The site on endoribonuclease YbeY posed a problem of mixed chemistry: aromatic and aliphatic side chains lay among charged ones, across helices, strands and loops. A helical minibinder of 71 residues had to cover the greasy parts without stranding the polar groups beside them. Nothing here was measured at the bench; all structures and outcomes were computed predictions.

Target sequence: MIIYFAEEELCSEHLIEIMKKSAEYCLEAEGLDSEACEISVSFVSKNRIRELNRAYRGIDKVTDVLSFPQYEAKEYMTGPLIELGDVVICRERAEEQSETFAHSFERELLYLFVHSMLHLLGYDHMEDDDKKEMRVKEEEIMKYLNLGR

Starting binder: QEEEELRKMYAEMSDIQLEFEIEMYEFRLRRMAERLKNGDDDEESIEEYMKFAALVKIYLQRELEKRKANQ

The two are predicted to dock like this:
Amino acid sequence: MIIYFAEEELCSEHLIEIMKKSAEYCLEAEGLDSEACEISVSFVSKNRIRELNRAYRGIDKVTDVLSFPQYEAKEYMTGPLIELGDVVICRERAEEQSETFAHSFERELLYLFVHSMLHLLGYDHMEDDDKKEMRVKEEEIMKYLNLGR
Amino acid sequence: QEEEELRKMYAEMSDIQLEFEIEMYEFRLRRMAERLKNGDDDEESIEEYMKFAALVKIYLQRELEKRKANQ
Repeated sequence: MIIYFAEEELCSEHLIEIMKKSAEYCLEAEGLDSEACEISVSFVSKNRIRELNRAYRGIDKVTDVLSFPQYEAKEYMTGPLIELGDVVICRERAEEQSETFAHSFERELLYLFVHSMLHLLGYDHMEDDDKKEMRVKEEEIMKYLNLGR
Repeated sequence: QEEEELRKMYAEMSDIQLEFEIEMYEFRLRRMAERLKNGDDDEESIEEYMKFAALVKIYLQRELEKRKANQ
């Protein structure tokens, strides 16, 4: 499992290891070979993520994270090289949210990454059943990492 | 035929989308080059992906250049 970072100094080595572990757990649980998979992570400004949110979703608002899948469904994630997609995180927005939810910043980043990874794997927010399934998966991963509450 | 579908898709993208896609393909190309350098045993698959990604980047850039010329 490879996670690319556009700006590596924003995450501690410890957080990066936990993110890799969470990704490997989730990918293996979905029946994918984590050794074949790659994800990119970028950190952007509030202005930049608002711009992207408008361009791709039609929503002119700052958001905490955007996910850009490369596959429409899990059955297409095949071969020796699987580029799952891109995760774009707004650090400033994540910091604000960690204070609002009374969580550490590290825990907030991990949650956003796990949430985004499930989106890259094809979990969709459009149906209520999909939302329930996604939340259950998120909680499973967080418990596996001893970070669930 | 794939080329024609890609060109149609990029013609519908905004300038911001085209620029972001180019950034992401440039990032992917840099990372794939690093994997080749490190002796990844998936070398043939990485080289094929890099050829595809470079081609996609060319089409994205051409679309932006066309729009600039029409200003």

Each design was made from, and compared with, the best design so far, initially the starting binder. All substitutions were in the binder, and they were carried forward only where stated.

## Design 1

With tyrosine in place of Phe20 and histidine in place of Arg31, predicted binding weakened. Phe20, in the binder's second helix, had nestled against target Leu52, Tyr56, Phe68 and Val88. Tyrosine gained a hydrogen bond to target Asp86 but lost Val88, possibly a poor trade in a greasy pocket. Histidine kept arginine's contact with target Tyr4.

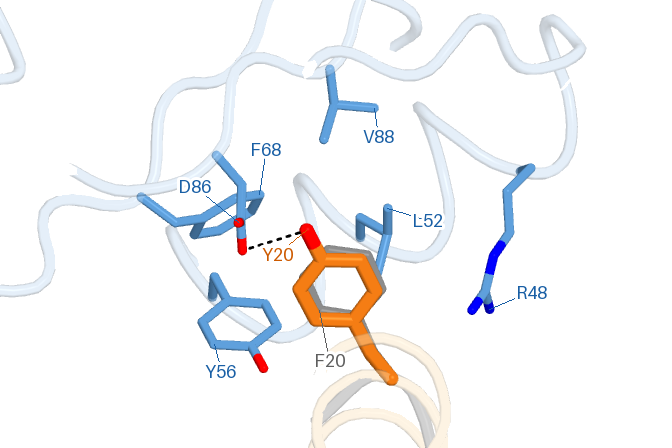
Tyrosine (orange) in place of Phe20 (gray), with target residues including Asp86 and Val88 in blue. Throughout, dashed lines are the polar contacts of just the one model drawn; the description keeps to bonds found in a majority of the models.

## Design 2

The modelled interaction suffered badly with methionine in place of Gln17, leucine in place of Phe27 and glutamine in place of Arg31. No reliable pose emerged. Gln17 had hydrogen-bonded to the backbone of target Ala55, which methionine's side chain could not do, though the three substitutions were not separated.

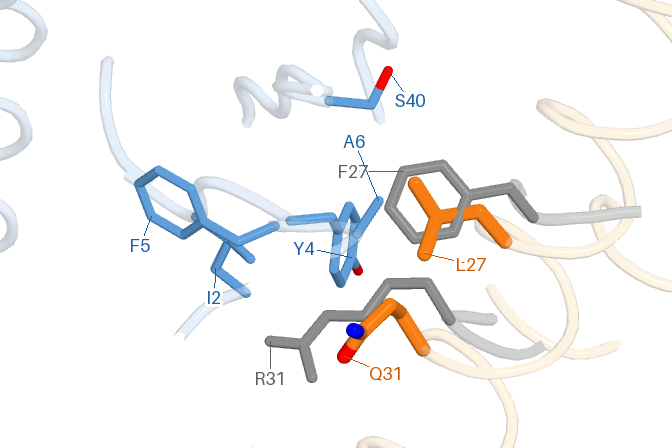
Leucine in place of Phe27 and glutamine in place of Arg31, near target Tyr4, Phe5 and Ala6.

## Design 3

For tyrosine in place of Phe20 and tryptophan in place of Tyr49, the prediction was weaker binding. Tyr20 again traded target Val88 for Asp86, adding to the suspicion against its hydroxyl. Tryptophan, in the third helix, kept target Leu81 but lost Glu83.

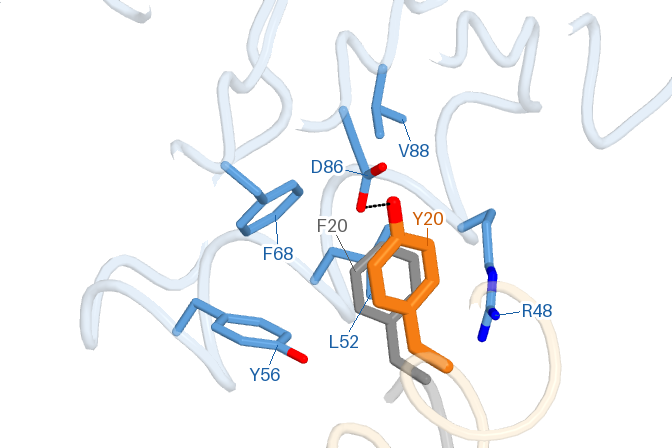
Tyrosine in place of Phe20, among target Leu52, Phe68, Asp86 and Val88.

## Design 4

Arginine in place of Glu21 and glutamate in place of Asp42 compromised the predicted affinity. Glu21 had hydrogen-bonded to target Tyr56, whereas arginine only grazed Tyr56 and Gln70. That loss seemed the likelier cause, since either acid at 42 merely brushed target Pro80. Binder Tyr25 gained a hydrogen bond to target Gln70.

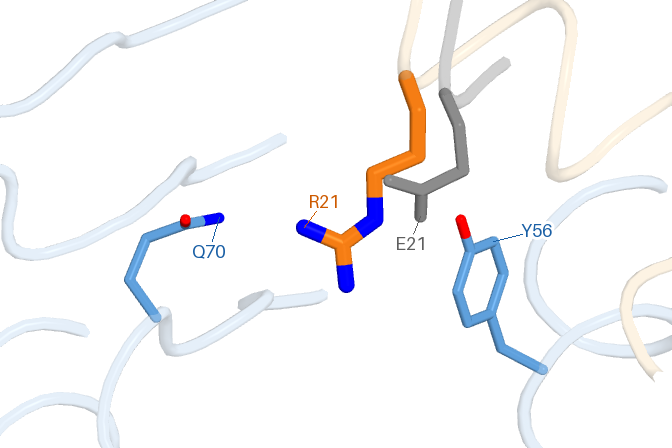
Arginine in place of Glu21, beside target Tyr56 and Gln70.

## Design 5

With isoleucine in place of Glu23 and histidine in place of Arg31, computed binding weakened sharply. Isoleucine could not keep Glu23's salt bridge to target Arg48, but without a dependable pose the cause stayed open.

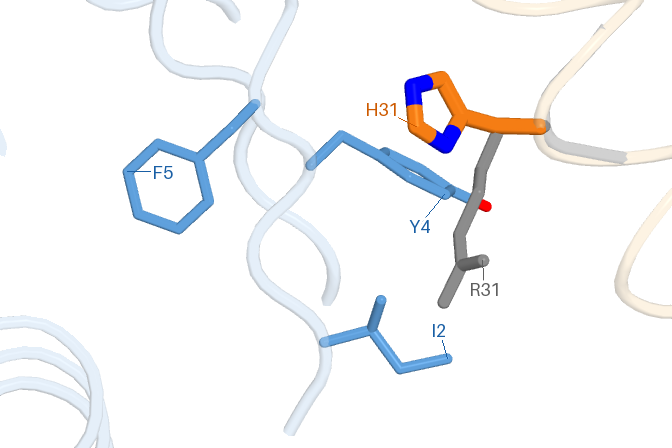
Histidine in place of Arg31, laid onto the earlier pose near target Ile2, Tyr4 and Phe5.

## Design 6

The predicted interaction benefited from lysine in place of both Met32 and Ile58, and the pair was carried forward. Methionine had rested on target Leu81. Lys32 kept that contact and added salt bridges to target Glu38 and Glu83, its long chain and charged tip apparently suiting a greasy spot flanked by acids. Position 58 made no lasting contact before or after.

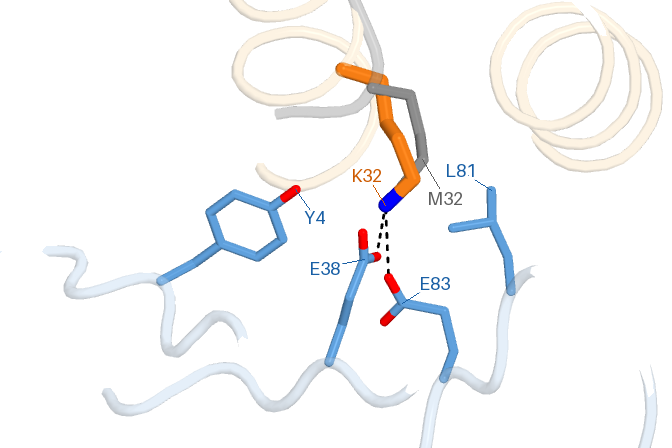
Lysine in place of Met32, with target Glu38, Leu81 and Glu83.

## Design 7

For valine in place of Ile16 and glutamine in place of Met24, predicted binding was up, and both were kept. Valine covered target Glu51 and Ala55 as isoleucine had. Glutamine lay against target Asp86 like methionine but also hydrogen-bonded to it, plausibly giving a covered carboxylate a polar partner.

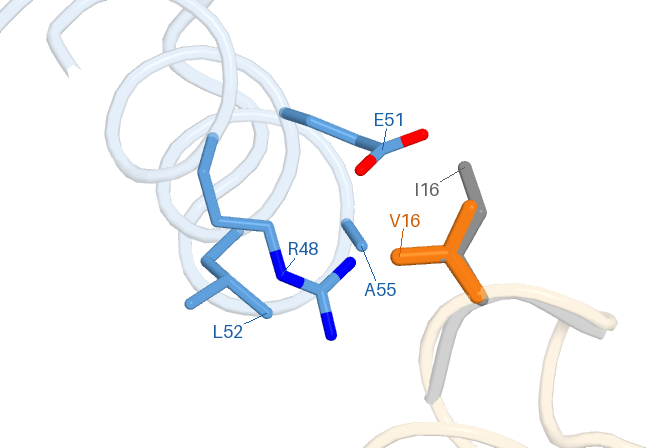
Valine in place of Ile16, near target Glu51 and Ala55.

## Design 8

Histidine in place of Phe20 and tyrosine in place of Phe27 greatly reduced the expected affinity. The smaller, more polar histidine lost target Val88. Phe27 had lain across target Tyr4, Phe5, Ala6 and Ser40, and tyrosine retained only Tyr4 and Ala6. Either loss of packing could have mattered.

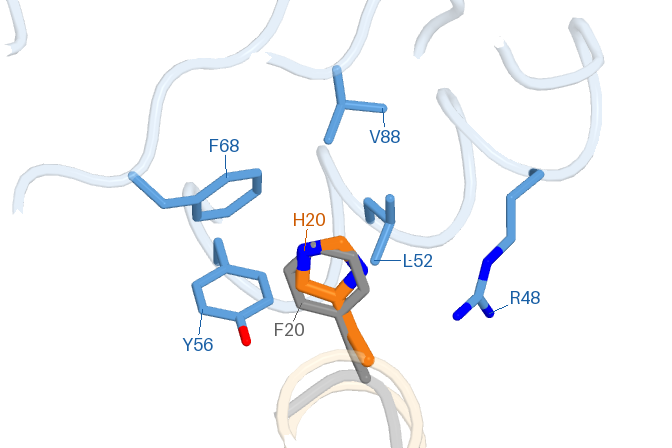
Histidine in place of Phe20, among target Leu52, Tyr56, Phe68 and Val88.

## Design 9

With arginine in place of Val16 and methionine in place of Glu21, modelled binding fell steeply. The pose was uncertain. Arginine may have been too bulky for valine's spot on target Glu51 and Ala55, and methionine lacked the carboxylate that had bonded to target Tyr56.

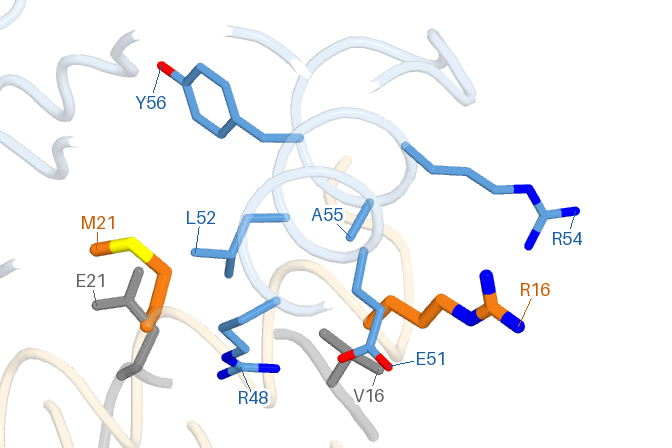
Arginine in place of Val16 and methionine in place of Glu21, near target Glu51, Ala55 and Tyr56.

## Design 10

The predicted interaction suffered severely with asparagine in place of Val16 and arginine in place of Glu21. Again no pose could be trusted. A polar amide had replaced valine's nonpolar contact, and the acid facing target Tyr56 was gone once more.

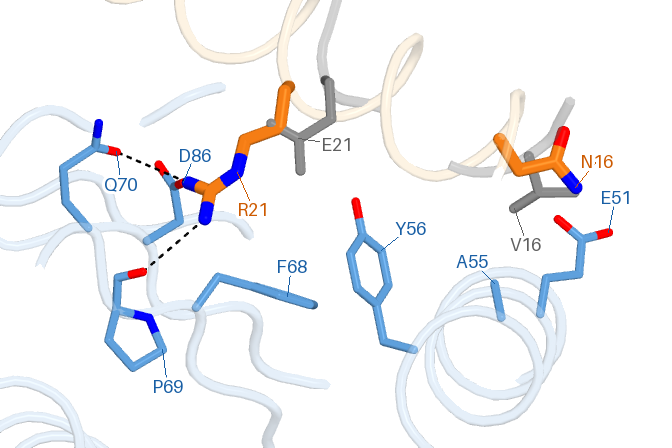
Asparagine in place of Val16 and arginine in place of Glu21, near target Glu51, Ala55 and Tyr56.

## Design 11

For asparagine in place of Arg28, alanine in place of Ser45 and threonine in place of Ile46, computed binding was far down. No convincing pose formed. Short, neutral asparagine could not reproduce Arg28's salt bridge to target Asp86, a plausible cause, although the other substitutions also altered the surface facing target Leu81.

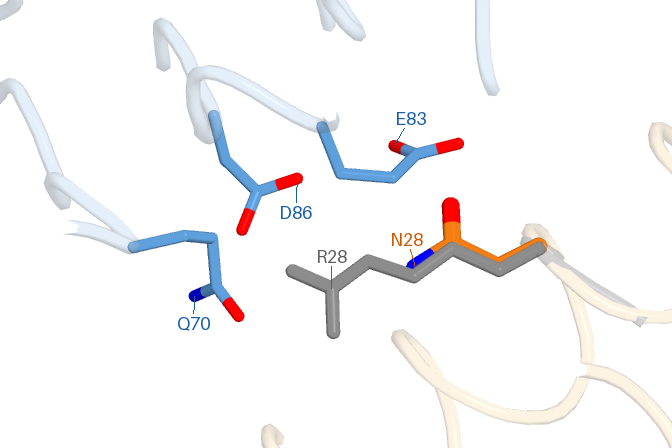
Asparagine in place of Arg28, laid onto the earlier pose near target Gln70, Glu83 and Asp86.

## Design 12

Leucine in place of Phe27 and glutamate in place of Ala54 largely conserved the predicted affinity. Leucine touched only target Ala6, so the ring's broader coverage appeared dispensable. Position 54 stayed clear of the target.

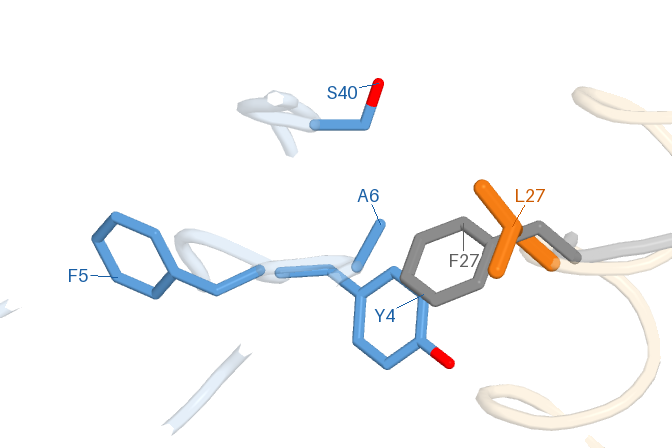
Leucine in place of Phe27, near target Tyr4, Phe5, Ala6 and Ser40.

## Design 13

With asparagine in place of Ser14 and leucine in place of Phe27, modelled binding held steady. Leucine reached target Tyr4 and Ala6 this time. Asparagine, in a binder loop, skimmed target Ala55 just as serine had.

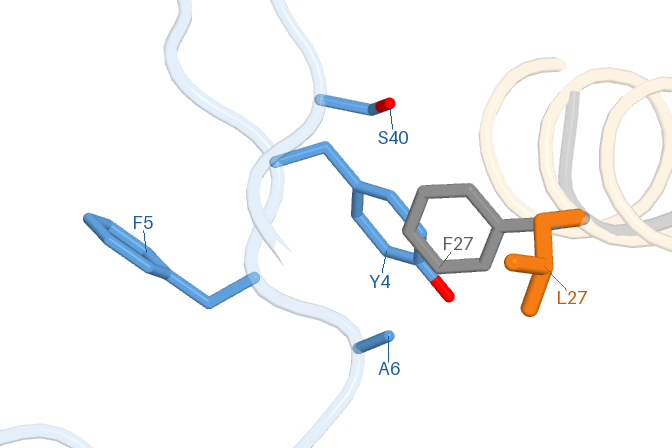
Leucine in place of Phe27, beside target Tyr4 and Ala6.

## Design 14

The computed interaction was essentially unaffected by glycine in place of Glu23, glutamine in place of Arg31 and asparagine in place of Ser45. Gln31 stayed on target Tyr4, and Asn45 on target Pro80 and Leu81. The salt bridge to target Arg48 vanished, while binder Tyr25 gained a hydrogen bond to target Gln70. Losing that bridge therefore seemed insufficient to explain design 5.

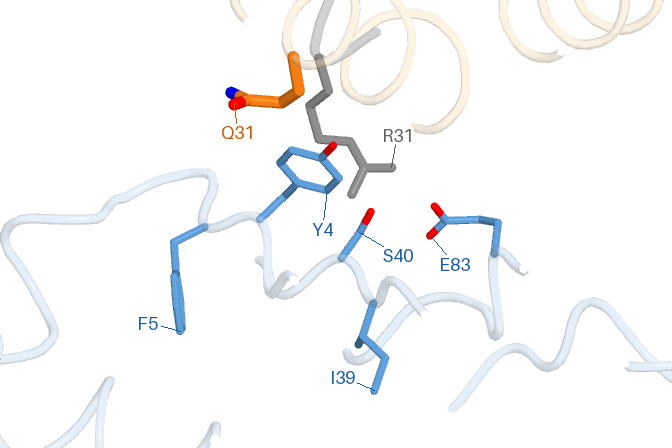
Glutamine in place of Arg31, near target Tyr4 and Phe5.

## Design 15

For leucine in place of Phe27 and alanine in place of Ser45, predicted binding was flat. Leucine held only target Tyr4, while binder Arg31 gained a salt bridge to target Glu38. Alanine matched serine's contacts with target Pro80 and Leu81, suggesting that the hydroxyl was unnecessary.

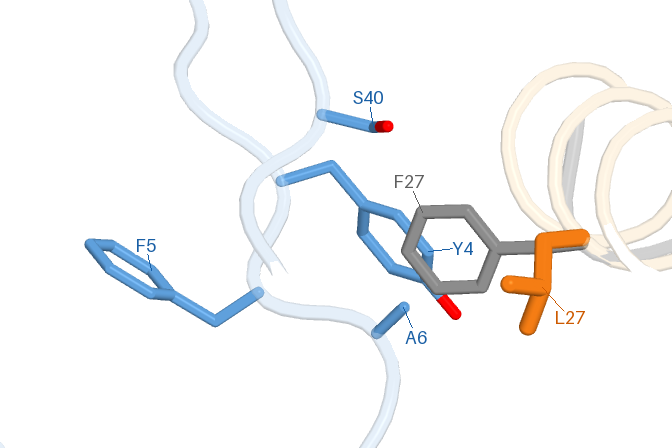
Leucine in place of Phe27, with target Tyr4, Phe5, Ala6 and Ser40.

## Design 16

Lysine in place of Asp42 and alanine in place of Ser45 improved the expected affinity, and both were carried forward. Where aspartate had brushed target Pro80, lysine reached from its loop to hydrogen-bond with the backbone of target Glu35. Position 45 kept its contacts. Reversing the charge near an acidic stretch of the target may have helped.

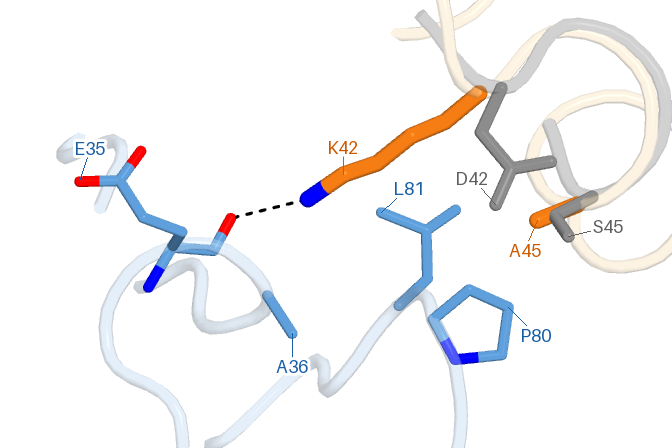
Lysine in place of Asp42 and alanine in place of Ser45, near target Glu35, Pro80 and Leu81.

## Design 17

With asparagine in place of Ser14 and glycine in place of Arg31, predicted binding changed little. Arg31 had leaned on target Tyr4 and hydrogen-bonded to the backbone of Phe5; glycine scarcely met Tyr4. Binder Lys42 also lost its hydrogen bond, so neither bond looked essential. Position 14 remained peripheral.

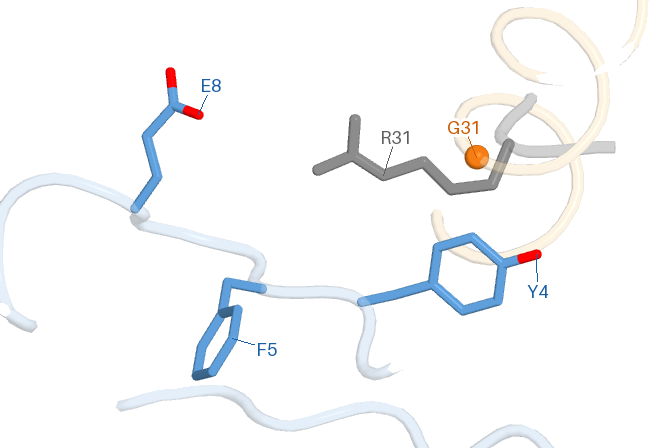
Glycine in place of Arg31, near target Tyr4, Phe5 and Glu8.

## Design 18

The modelled interaction benefited from leucine in place of Phe27, glycine in place of Arg31 and alanine in place of Val56, and all were kept. Leucine now matched phenylalanine's full coverage of target Tyr4, Phe5, Ala6 and Ser40. Binder Gln24 gained a hydrogen bond to target Ser40, and Lys32 one to target Tyr4, while Lys42 shifted from target Glu35 to Leu81. Binder position 56 made no steady contact. Leu27 and Gly31 had each appeared in neutral designs; together, the smaller residues may have let the helix settle closer, though Ala56 could have contributed.

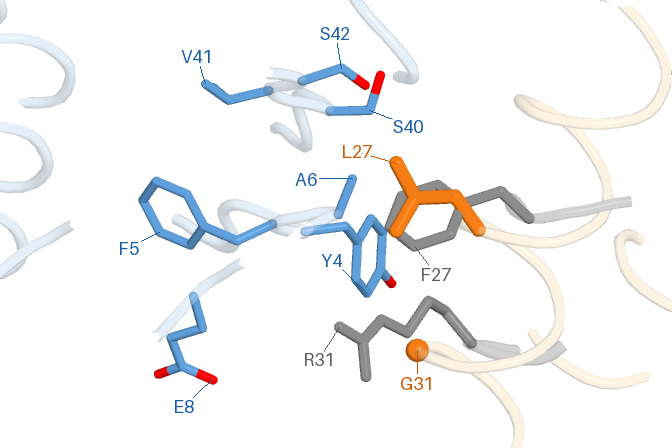
Leucine in place of Phe27 and glycine in place of Arg31, against target Tyr4, Phe5, Ala6 and Ser40.

## Design 19

For asparagine in place of Ser14 and proline in place of Asp41, computed binding was about level. Neither loop position engaged the target appreciably, before or after. Binder Lys42 swung back from target Leu81 to the Glu35 backbone.

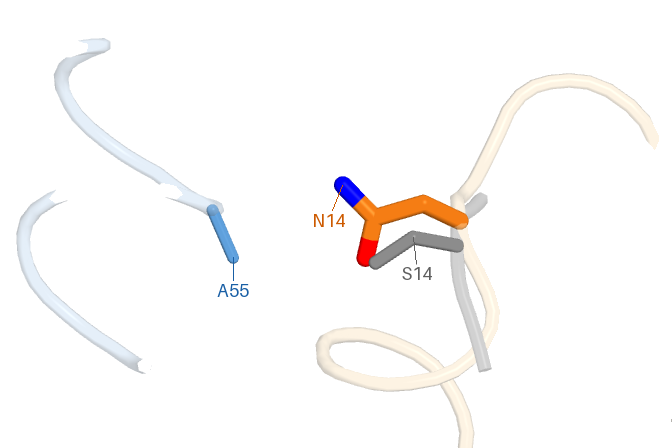
Asparagine in place of Ser14, beside target Ala55.

## The final design

Design 18 was the best overall, with a confidently modelled interface and far stronger predicted binding than the start. It carried the substitutions from designs 6, 7, 16 and 18.

Final binder: QEEEELRKMYAEMSDVQLEFEIEQYELRLRGKAERLKNGDDKEEAIEEYMKFAALAKKYLQRELEKRKANQ

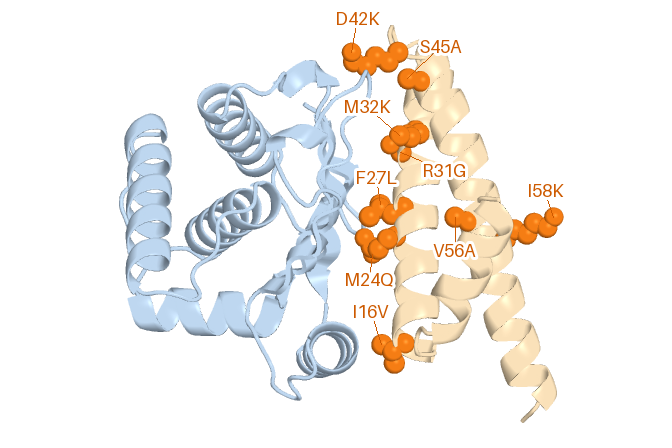
The final complex, with the target pale blue, the binder pale orange and side chains that differ from the start as orange spheres.

The predictions favored an interface carried by the binder's second helix. At one end they favored a compact nonpolar residue at 16, phenylalanine at 20 reaching target Val88, and Gln17 and Glu21 hydrogen-bonding at target Ala55 and Tyr56. Target Asp86 was best met by glutamine at 24 and arginine at 28, and target Glu38 and Glu83 by lysine at 32, with binder Arg35 also pairing with Glu38. Leucine at 27 with glycine at 31 suited the target strand around Tyr4, while lysine at 42 and alanine at 45 suited the loop around target Leu81.

Designs fared worse in the predictions with polar rings at 20, arginine or asparagine at 16, or the loss of Gln17, Glu21 or Arg28. Those substitutions always came with others, so each warning remained an inference.